Scientist: The starting design is a 64-residue minibinder: MKEFFEEMMELPPDDRAVFIRILRRPLADPDDAADLTENDLERMLLHILDEFKPWAADQRRKRQ

Its target is a bacterial WhiA LAGLIDADG-like domain-containing protein: MGKRGQTPQGKVDIRWSANFAYAIGLLVTDGNLSSDGRHIIFVSKDMEQINNFLKCLKIDVKIGKTISGYDGNFSHRVQLGDVIFYKFLESIGIKAKKSRTIGNILVDKKYFFDYLRGCFDGDGCFYSYWDPRWRSSHMFYLEFTSASFDHIIWLQDEIKKYAKVNGHISGRKKKDFFQLKYAKKEAMEIIKKMYYNKKVVCLSRKKIKIEKALKIEEKQQKQY

Backbone model:
Amino acid sequence: MGKRGQTPQGKVDIRWSANFAYAIGLLVTDGNLSSDGRHIIFVSKDMEQINNFLKCLKIDVKIGKTISGYDGNFSHRVQLGDVIFYKFLESIGIKAKKSRTIGNILVDKKYFFDYLRGCFDGDGCFYSYWDPRWRSSHMFYLEFTSASFDHIIWLQDEIKKYAKVNGHISGRKKKDFFQLKYAKKEAMEIIKKMYYNKKVVCLSRKKIKIEKALKIEEKQQKQY
Amino acid sequence: MKEFFEEMMELPPDDRAVFIRILRRPLADPDDAADLTENDLERMLLHILDEFKPWAADQRRKRQ
Repeated sequence: MGKRGQTPQGKVDIRWSANFAYAIGLLVTDGNLSSDGRHIIFVSKDMEQINNFLKCLKIDVKIGKTISGYDGNFSHRVQLGDVIFYKFLESIGIKAKKSRTIGNILVDKKYFFDYLRGCFDGDGCFYSYWDPRWRSSHMFYLEFTSASFDHIIWLQDEIKKYAKVNGHISGRKKKDFFQLKYAKKEAMEIIKKMYYNKKVVCLSRKKIKIEKALKIEEKQQKQY
Repeated sequence: MKEFFEEMMELPPDDRAVFIRILRRPLADPDDAADLTENDLERMLLHILDEFKPWAADQRRKRQ
């Protein structure tokens, strides 16, 4: 039988680091704080992302499954009970029912690009294509997505501060999503800062797509 | 993919036919489409659609 005033169980080592900031980025995009003030839930279709989340928080919890709503596909799910970590997340701007209301995140600026890499792996997108209408080289774009306008503006401002690139924000017909896009040259500046060495924790499939596009760009520049 | 198809179907029919034709290259290239999730592919297609709309309007103006 549970008792009133149960002892807080601080499972997470709450200390800013590259890996901790990356995990915060994952939580901002794919995390959910339960209204009970205690549980943090993280869901991903990629087992690598689940393993990265657990590794970066240095926790060992059971990996379950959940079936995403209507389409019948399932995702991997982890649930962490940690009141101290829950309150920490609130103190930096992450709260229950955060999707439309999340704003600035109080992240240690030393690790901003580790945080950004977590946001990218969670909800971001990198793609490339040969423009059928332009005679220009291979096109590629780096995107960040948020349901919160305040959060996407904050990302744009922080990226401009640290990487000196502007990006472009657009909305979709559904007013719940905003996209922050960076084209080739600006994208490359952000990529350099997010992947500043080969050992950073990341989602491999997204890194591989980026590496392929950068190799194509490198060959085009050397041919001239 | 539902959002992309809805927006694509909002194009005038002639523009939609042109758009489908120009999509052949980005979708056929193994380096461009490979390893994209359905969500990532939708984001790419929506971006190409966003670039296409003003281009198509400019092409119609130039033909007049």

How does the binder sit?

Colleague: Every structure and binding effect here is computed, not measured. The binder's third helix lies across the target's strands, meeting Cys125, Tyr127, Tyr129 and Tyr141. Its second helix touches target Tyr129, Trp130, Pro132 and Arg133. Acidic residues on its first helix face target Arg172 and Lys173, while its loop between helices two and three reaches target Lys209 and Lys212.

Scientist: What does R43Y do in the binder's third helix?

Colleague: Predicted affinity falls. Arg43 packs against target Cys125 and hydrogen-bonds to Thr145 and the Asp123 backbone. The mutant cannot be placed reliably, so a poor fit for the bulky ring is only a guess.

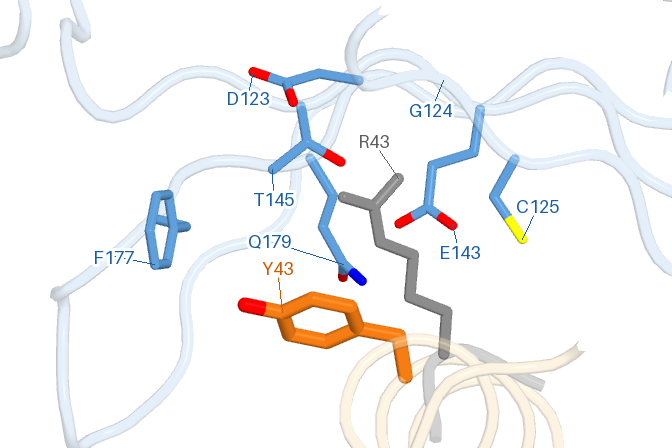
R43Y near target Asp123, Cys125 and Thr145, with the old side chain gray, the new one orange and target residues blue. Each close-up shows one of several predicted models, with close polar atoms joined by dashes; some don't hold up in repeat predictions, and the text doesn't count them.

Scientist: And H47D, one turn along?

Colleague: That is predicted to be damaging, so the starting design stays. His47 nestles among target Tyr127, Tyr129 and Tyr141, hydrogen-bonding to Tyr127, Tyr141 and Lys181. The mutant's position is uncertain, but a short, charged aspartate probably cannot replace that ring.

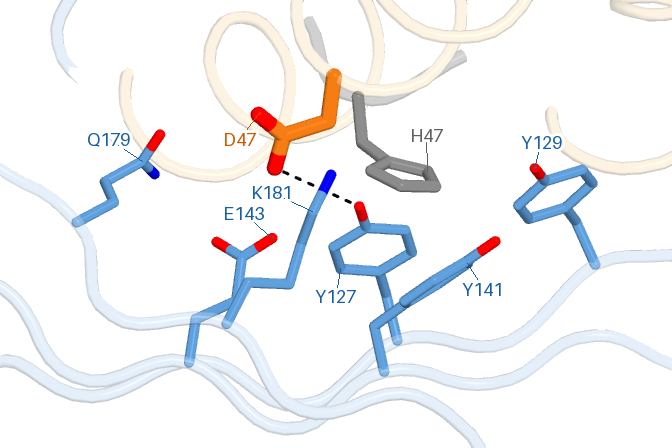
H47D with target Tyr127, Tyr129, Tyr141 and Lys181.

Scientist: How about P26I in the second helix?

Colleague: Predicted affinity rises, making this the best design so far. Proline touches target Tyr129, whereas isoleucine reaches both Tyr129 and Pro132, plausibly covering more nonpolar surface. Binder Arg25 also moves from target Trp130 to Pro132, and binder Glu10 gains a salt bridge to target Lys174.

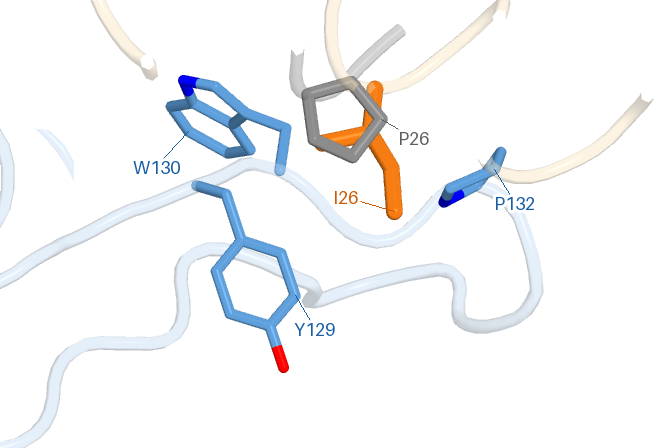
P26I with target Tyr129, Trp130 and Pro132.

Scientist: With Ile26 carried forward, what does R43V do?

Colleague: It is predicted to be tolerated, with no advantage, so arginine stays. Valine keeps the contact with target Cys125 but gives up the hydrogen bonds to Asp123 and Thr145, suggesting that those bonds are dispensable.

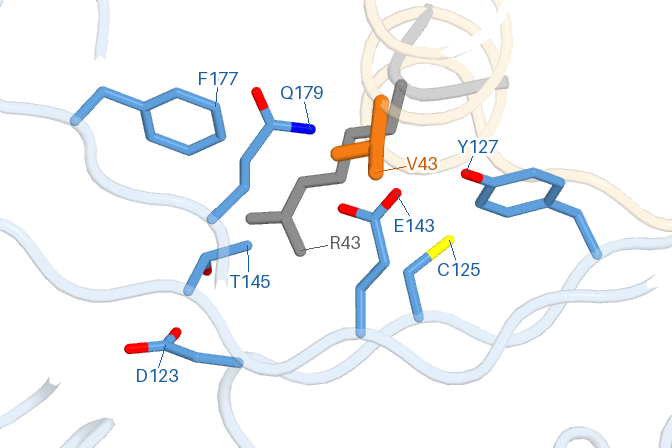
R43V with target Asp123, Cys125 and Thr145.

Scientist: What about L46A, also in the third helix?

Colleague: Predicted affinity is about the same, and leucine is kept. Leu46 rests against target Arg172, which alanine hardly reaches. That packing seems to contribute little.

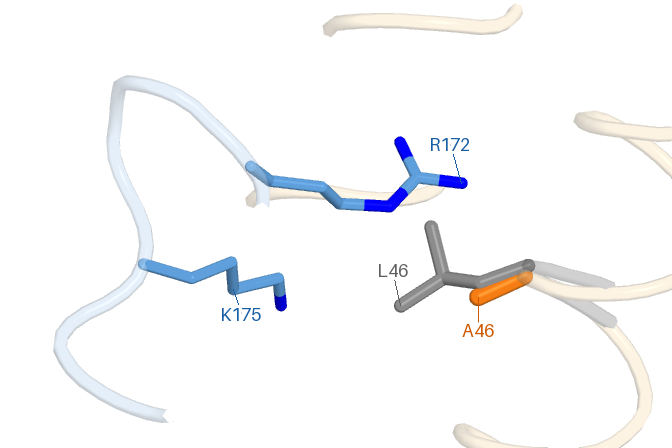
L46A beside target Arg172 and Lys175.

Scientist: And E10D in the first helix?

Colleague: There is no clear predicted change, so it is not adopted. Glu10 forms a salt bridge with target Lys174, while the shorter aspartate finds no lasting partner. Charge pairs on a protein's surface often add little because water competes for them.

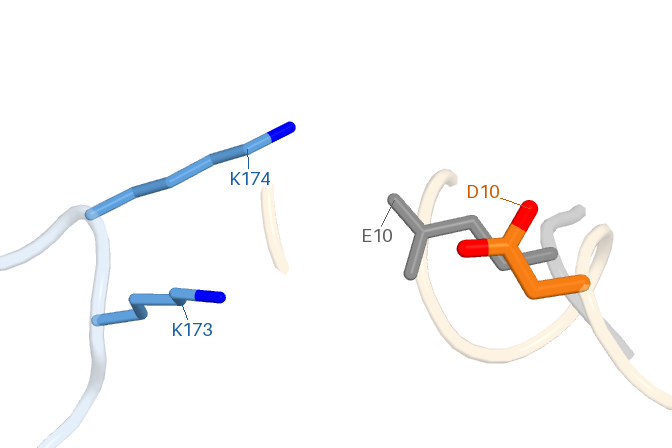
E10D beside target Lys173 and Lys174.

Scientist: Back in the third helix, how does R43D fare?

Colleague: It brings a large predicted loss and is dropped. Arginine's packing and hydrogen bonds disappear, and aspartate sits near the target's negatively charged Glu143. Binder His47 also loses contact with target Tyr129. Since valine is tolerated here, charge repulsion is a likelier cause than the missing arginine.

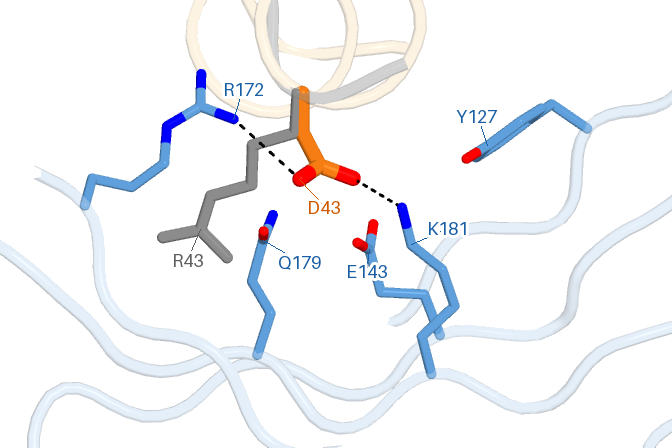
R43D, with the old binder laid onto the new pose, near target Tyr127, Glu143 and Lys181.

Scientist: What happens next door with M44I?

Colleague: Predicted affinity falls, so methionine remains. Met44 spans target Tyr127 and Tyr129, but isoleucine reaches only Tyr127. Neighboring binder Arg43 also loses its packing against target Cys125 and its hydrogen bond to Thr145. A long, flexible side chain appears to suit these rings better than a branched one.

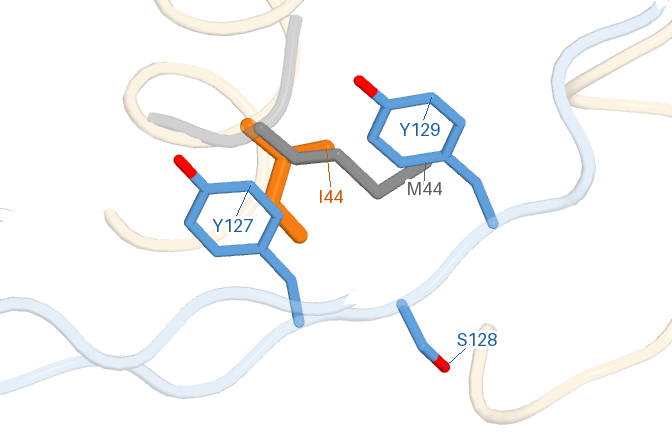
M44I with target Tyr127, Ser128 and Tyr129.

Scientist: And F52Q, farther along that helix?

Colleague: This mutation is predicted to be severely damaging and is left out. Phe52 only grazes target Arg133. Glutamine hydrogen-bonds to it, but the binder shifts, gaining contacts around target Pro132 while its first helix loses contacts with Lys174 and Lys175. The local contacts do not explain the loss. Phenylalanine may instead support the binder's own fold.

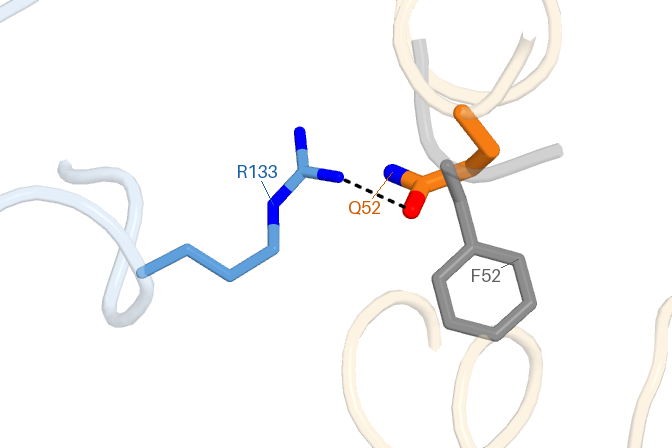
F52Q beside target Arg133.

Scientist: What does E6Q do in the first helix?

Colleague: Predicted affinity holds roughly steady, and glutamate stays. Glu6 pairs with target Lys174, whereas neutral glutamine scarcely meets it. As at binder position 10, one salt bridge to this lysine looks expendable.

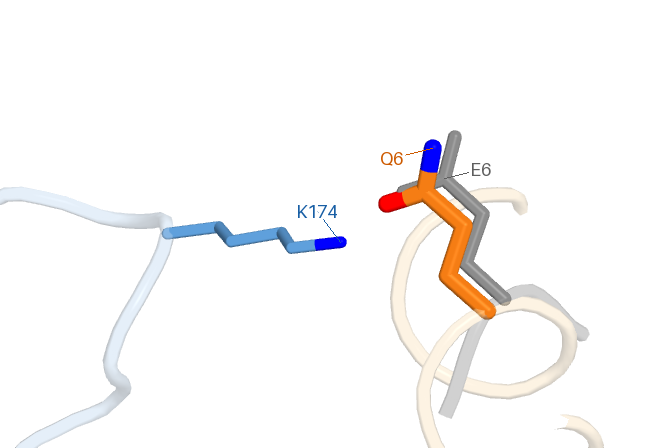
E6Q beside target Lys174.

Scientist: How about D40E, early in the third helix?

Colleague: That gives a predicted gain and joins P26I in the best design so far. Both side chains touch target Cys125 and form a salt bridge with Arg205, but glutamate also reaches Lys209. Its extra length probably suits this basic helix, even though binder Arg43 loses its two hydrogen bonds in this model.

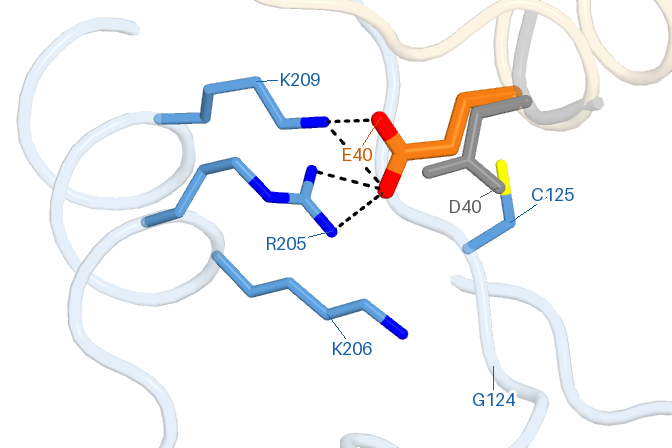
D40E with target Cys125, Arg205, Lys206 and Lys209.

Scientist: On that background, what about E7Y in the first helix?

Colleague: It is predicted to be neutral and is not carried forward. Glu7's salt bridge to target Arg172 gives way to a tyrosine that only brushes Arg172 and Lys174. The bridge seems unnecessary, and the ring finds little to lie against.

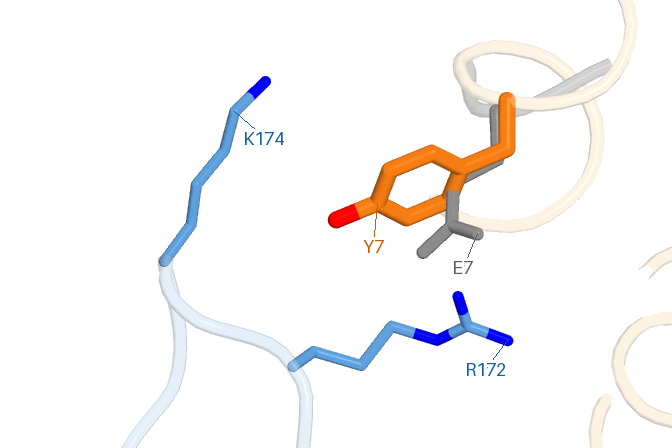
E7Y beside target Arg172 and Lys174.

Scientist: And I26V in the second helix?

Colleague: Predicted affinity hardly moves, so isoleucine is retained. Valine touches the same target residues, Tyr129 and Pro132, suggesting that either branched hydrophobic side chain covers this patch adequately.

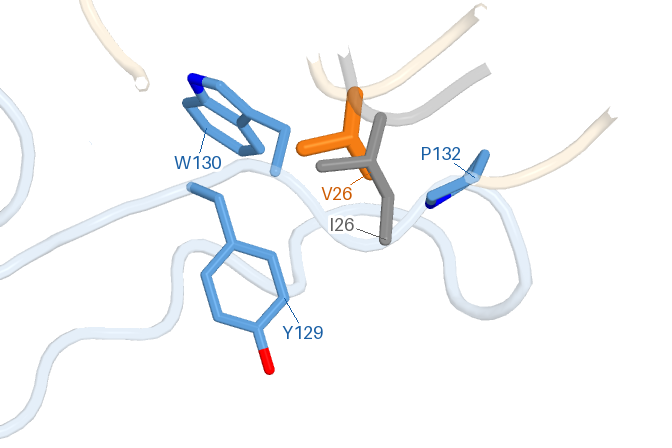
I26V with target Tyr129, Trp130 and Pro132.

Scientist: What does D32A do in the binder's loop?

Colleague: It is predicted to be advantageous, and this mutant becomes the best design so far. Asp32 lies against target Tyr129 and hydrogen-bonds to the Trp130 backbone. Alanine gives up both contacts, but the backbones of binder Asp31 and Ala32 now bond to target Lys209, and that of binder Asp35 to target Arg205. Binder Glu40 also gains a salt bridge to target Lys206. The smaller side chain may let the loop settle against the basic helix.

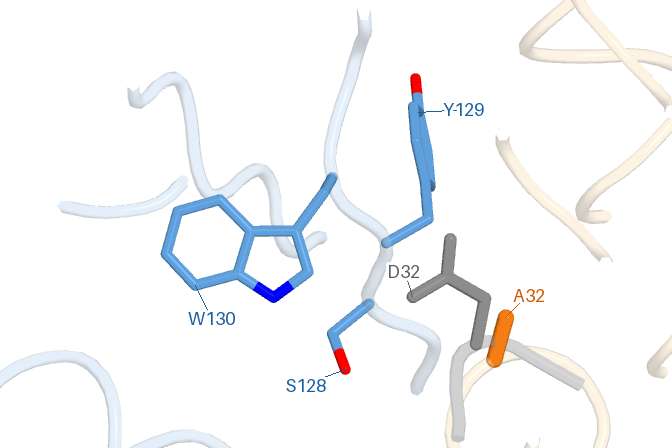
D32A with target Ser128, Tyr129 and Trp130.

Scientist: With Ala32 in place, how does R43M fare in the third helix?

Colleague: There is neither a predicted gain nor a loss to speak of, so arginine stays. Here Arg43 again hydrogen-bonds to target Asp123 and Thr145. Methionine trades those bonds for packing against Phe177 and Gln179 while keeping Cys125. As with valine, nonpolar contact seems sufficient.

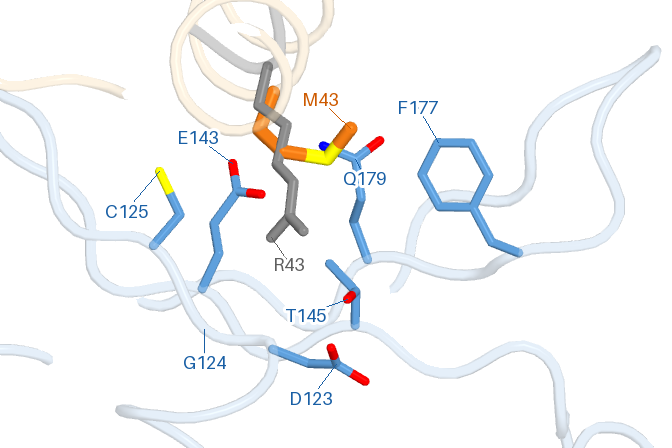
R43M with target Asp123, Cys125, Thr145, Phe177 and Gln179.

Scientist: Which design is best overall?

Colleague: The one carrying P26I+D32A+D40E: MKEFFEEMMELPPDDRAVFIRILRRILADPDAAADLTENELERMLLHILDEFKPWAADQRRKRQ

Its predicted affinity is far above the starting design's, and its interface is modelled with confidence.

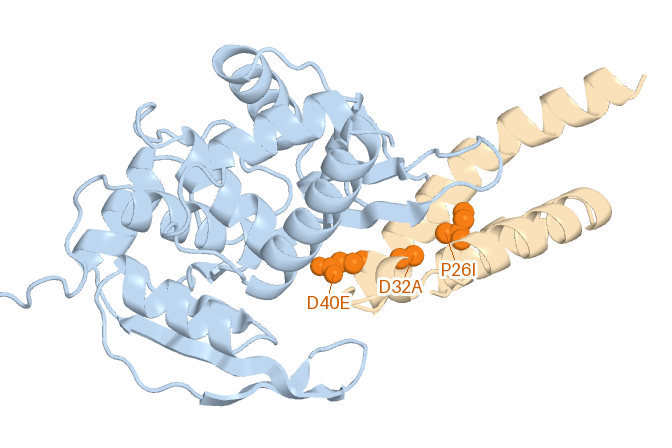
The whole final complex, with the target pale blue, the binder pale orange and the side chains of P26I+D32A+D40E as orange spheres.

Scientist: So what does this target want from a binder?

Colleague: The predictions favor covering the target's tyrosines and Pro132, using binder His47 for packing and hydrogen bonds, flexible Met44, and isoleucine or valine at 26. Toward the target's basic helix, they favor glutamate's reach at binder position 40 and a small alanine at 32, with the loop's backbone accepting hydrogen bonds. Binder position 43 takes arginine, valine or methionine, and Phe52 is worth keeping despite its scant target contact. Leu46 and the first helix's salt bridges at 6, 7 and 10 seem to matter little individually.

The predictions argue against aspartate or tyrosine at binder position 43, aspartate at 47, isoleucine at 44 and glutamine at 52. Of those, the acid beside target Glu143 and the replacement of binder Phe52 carry the largest predicted costs.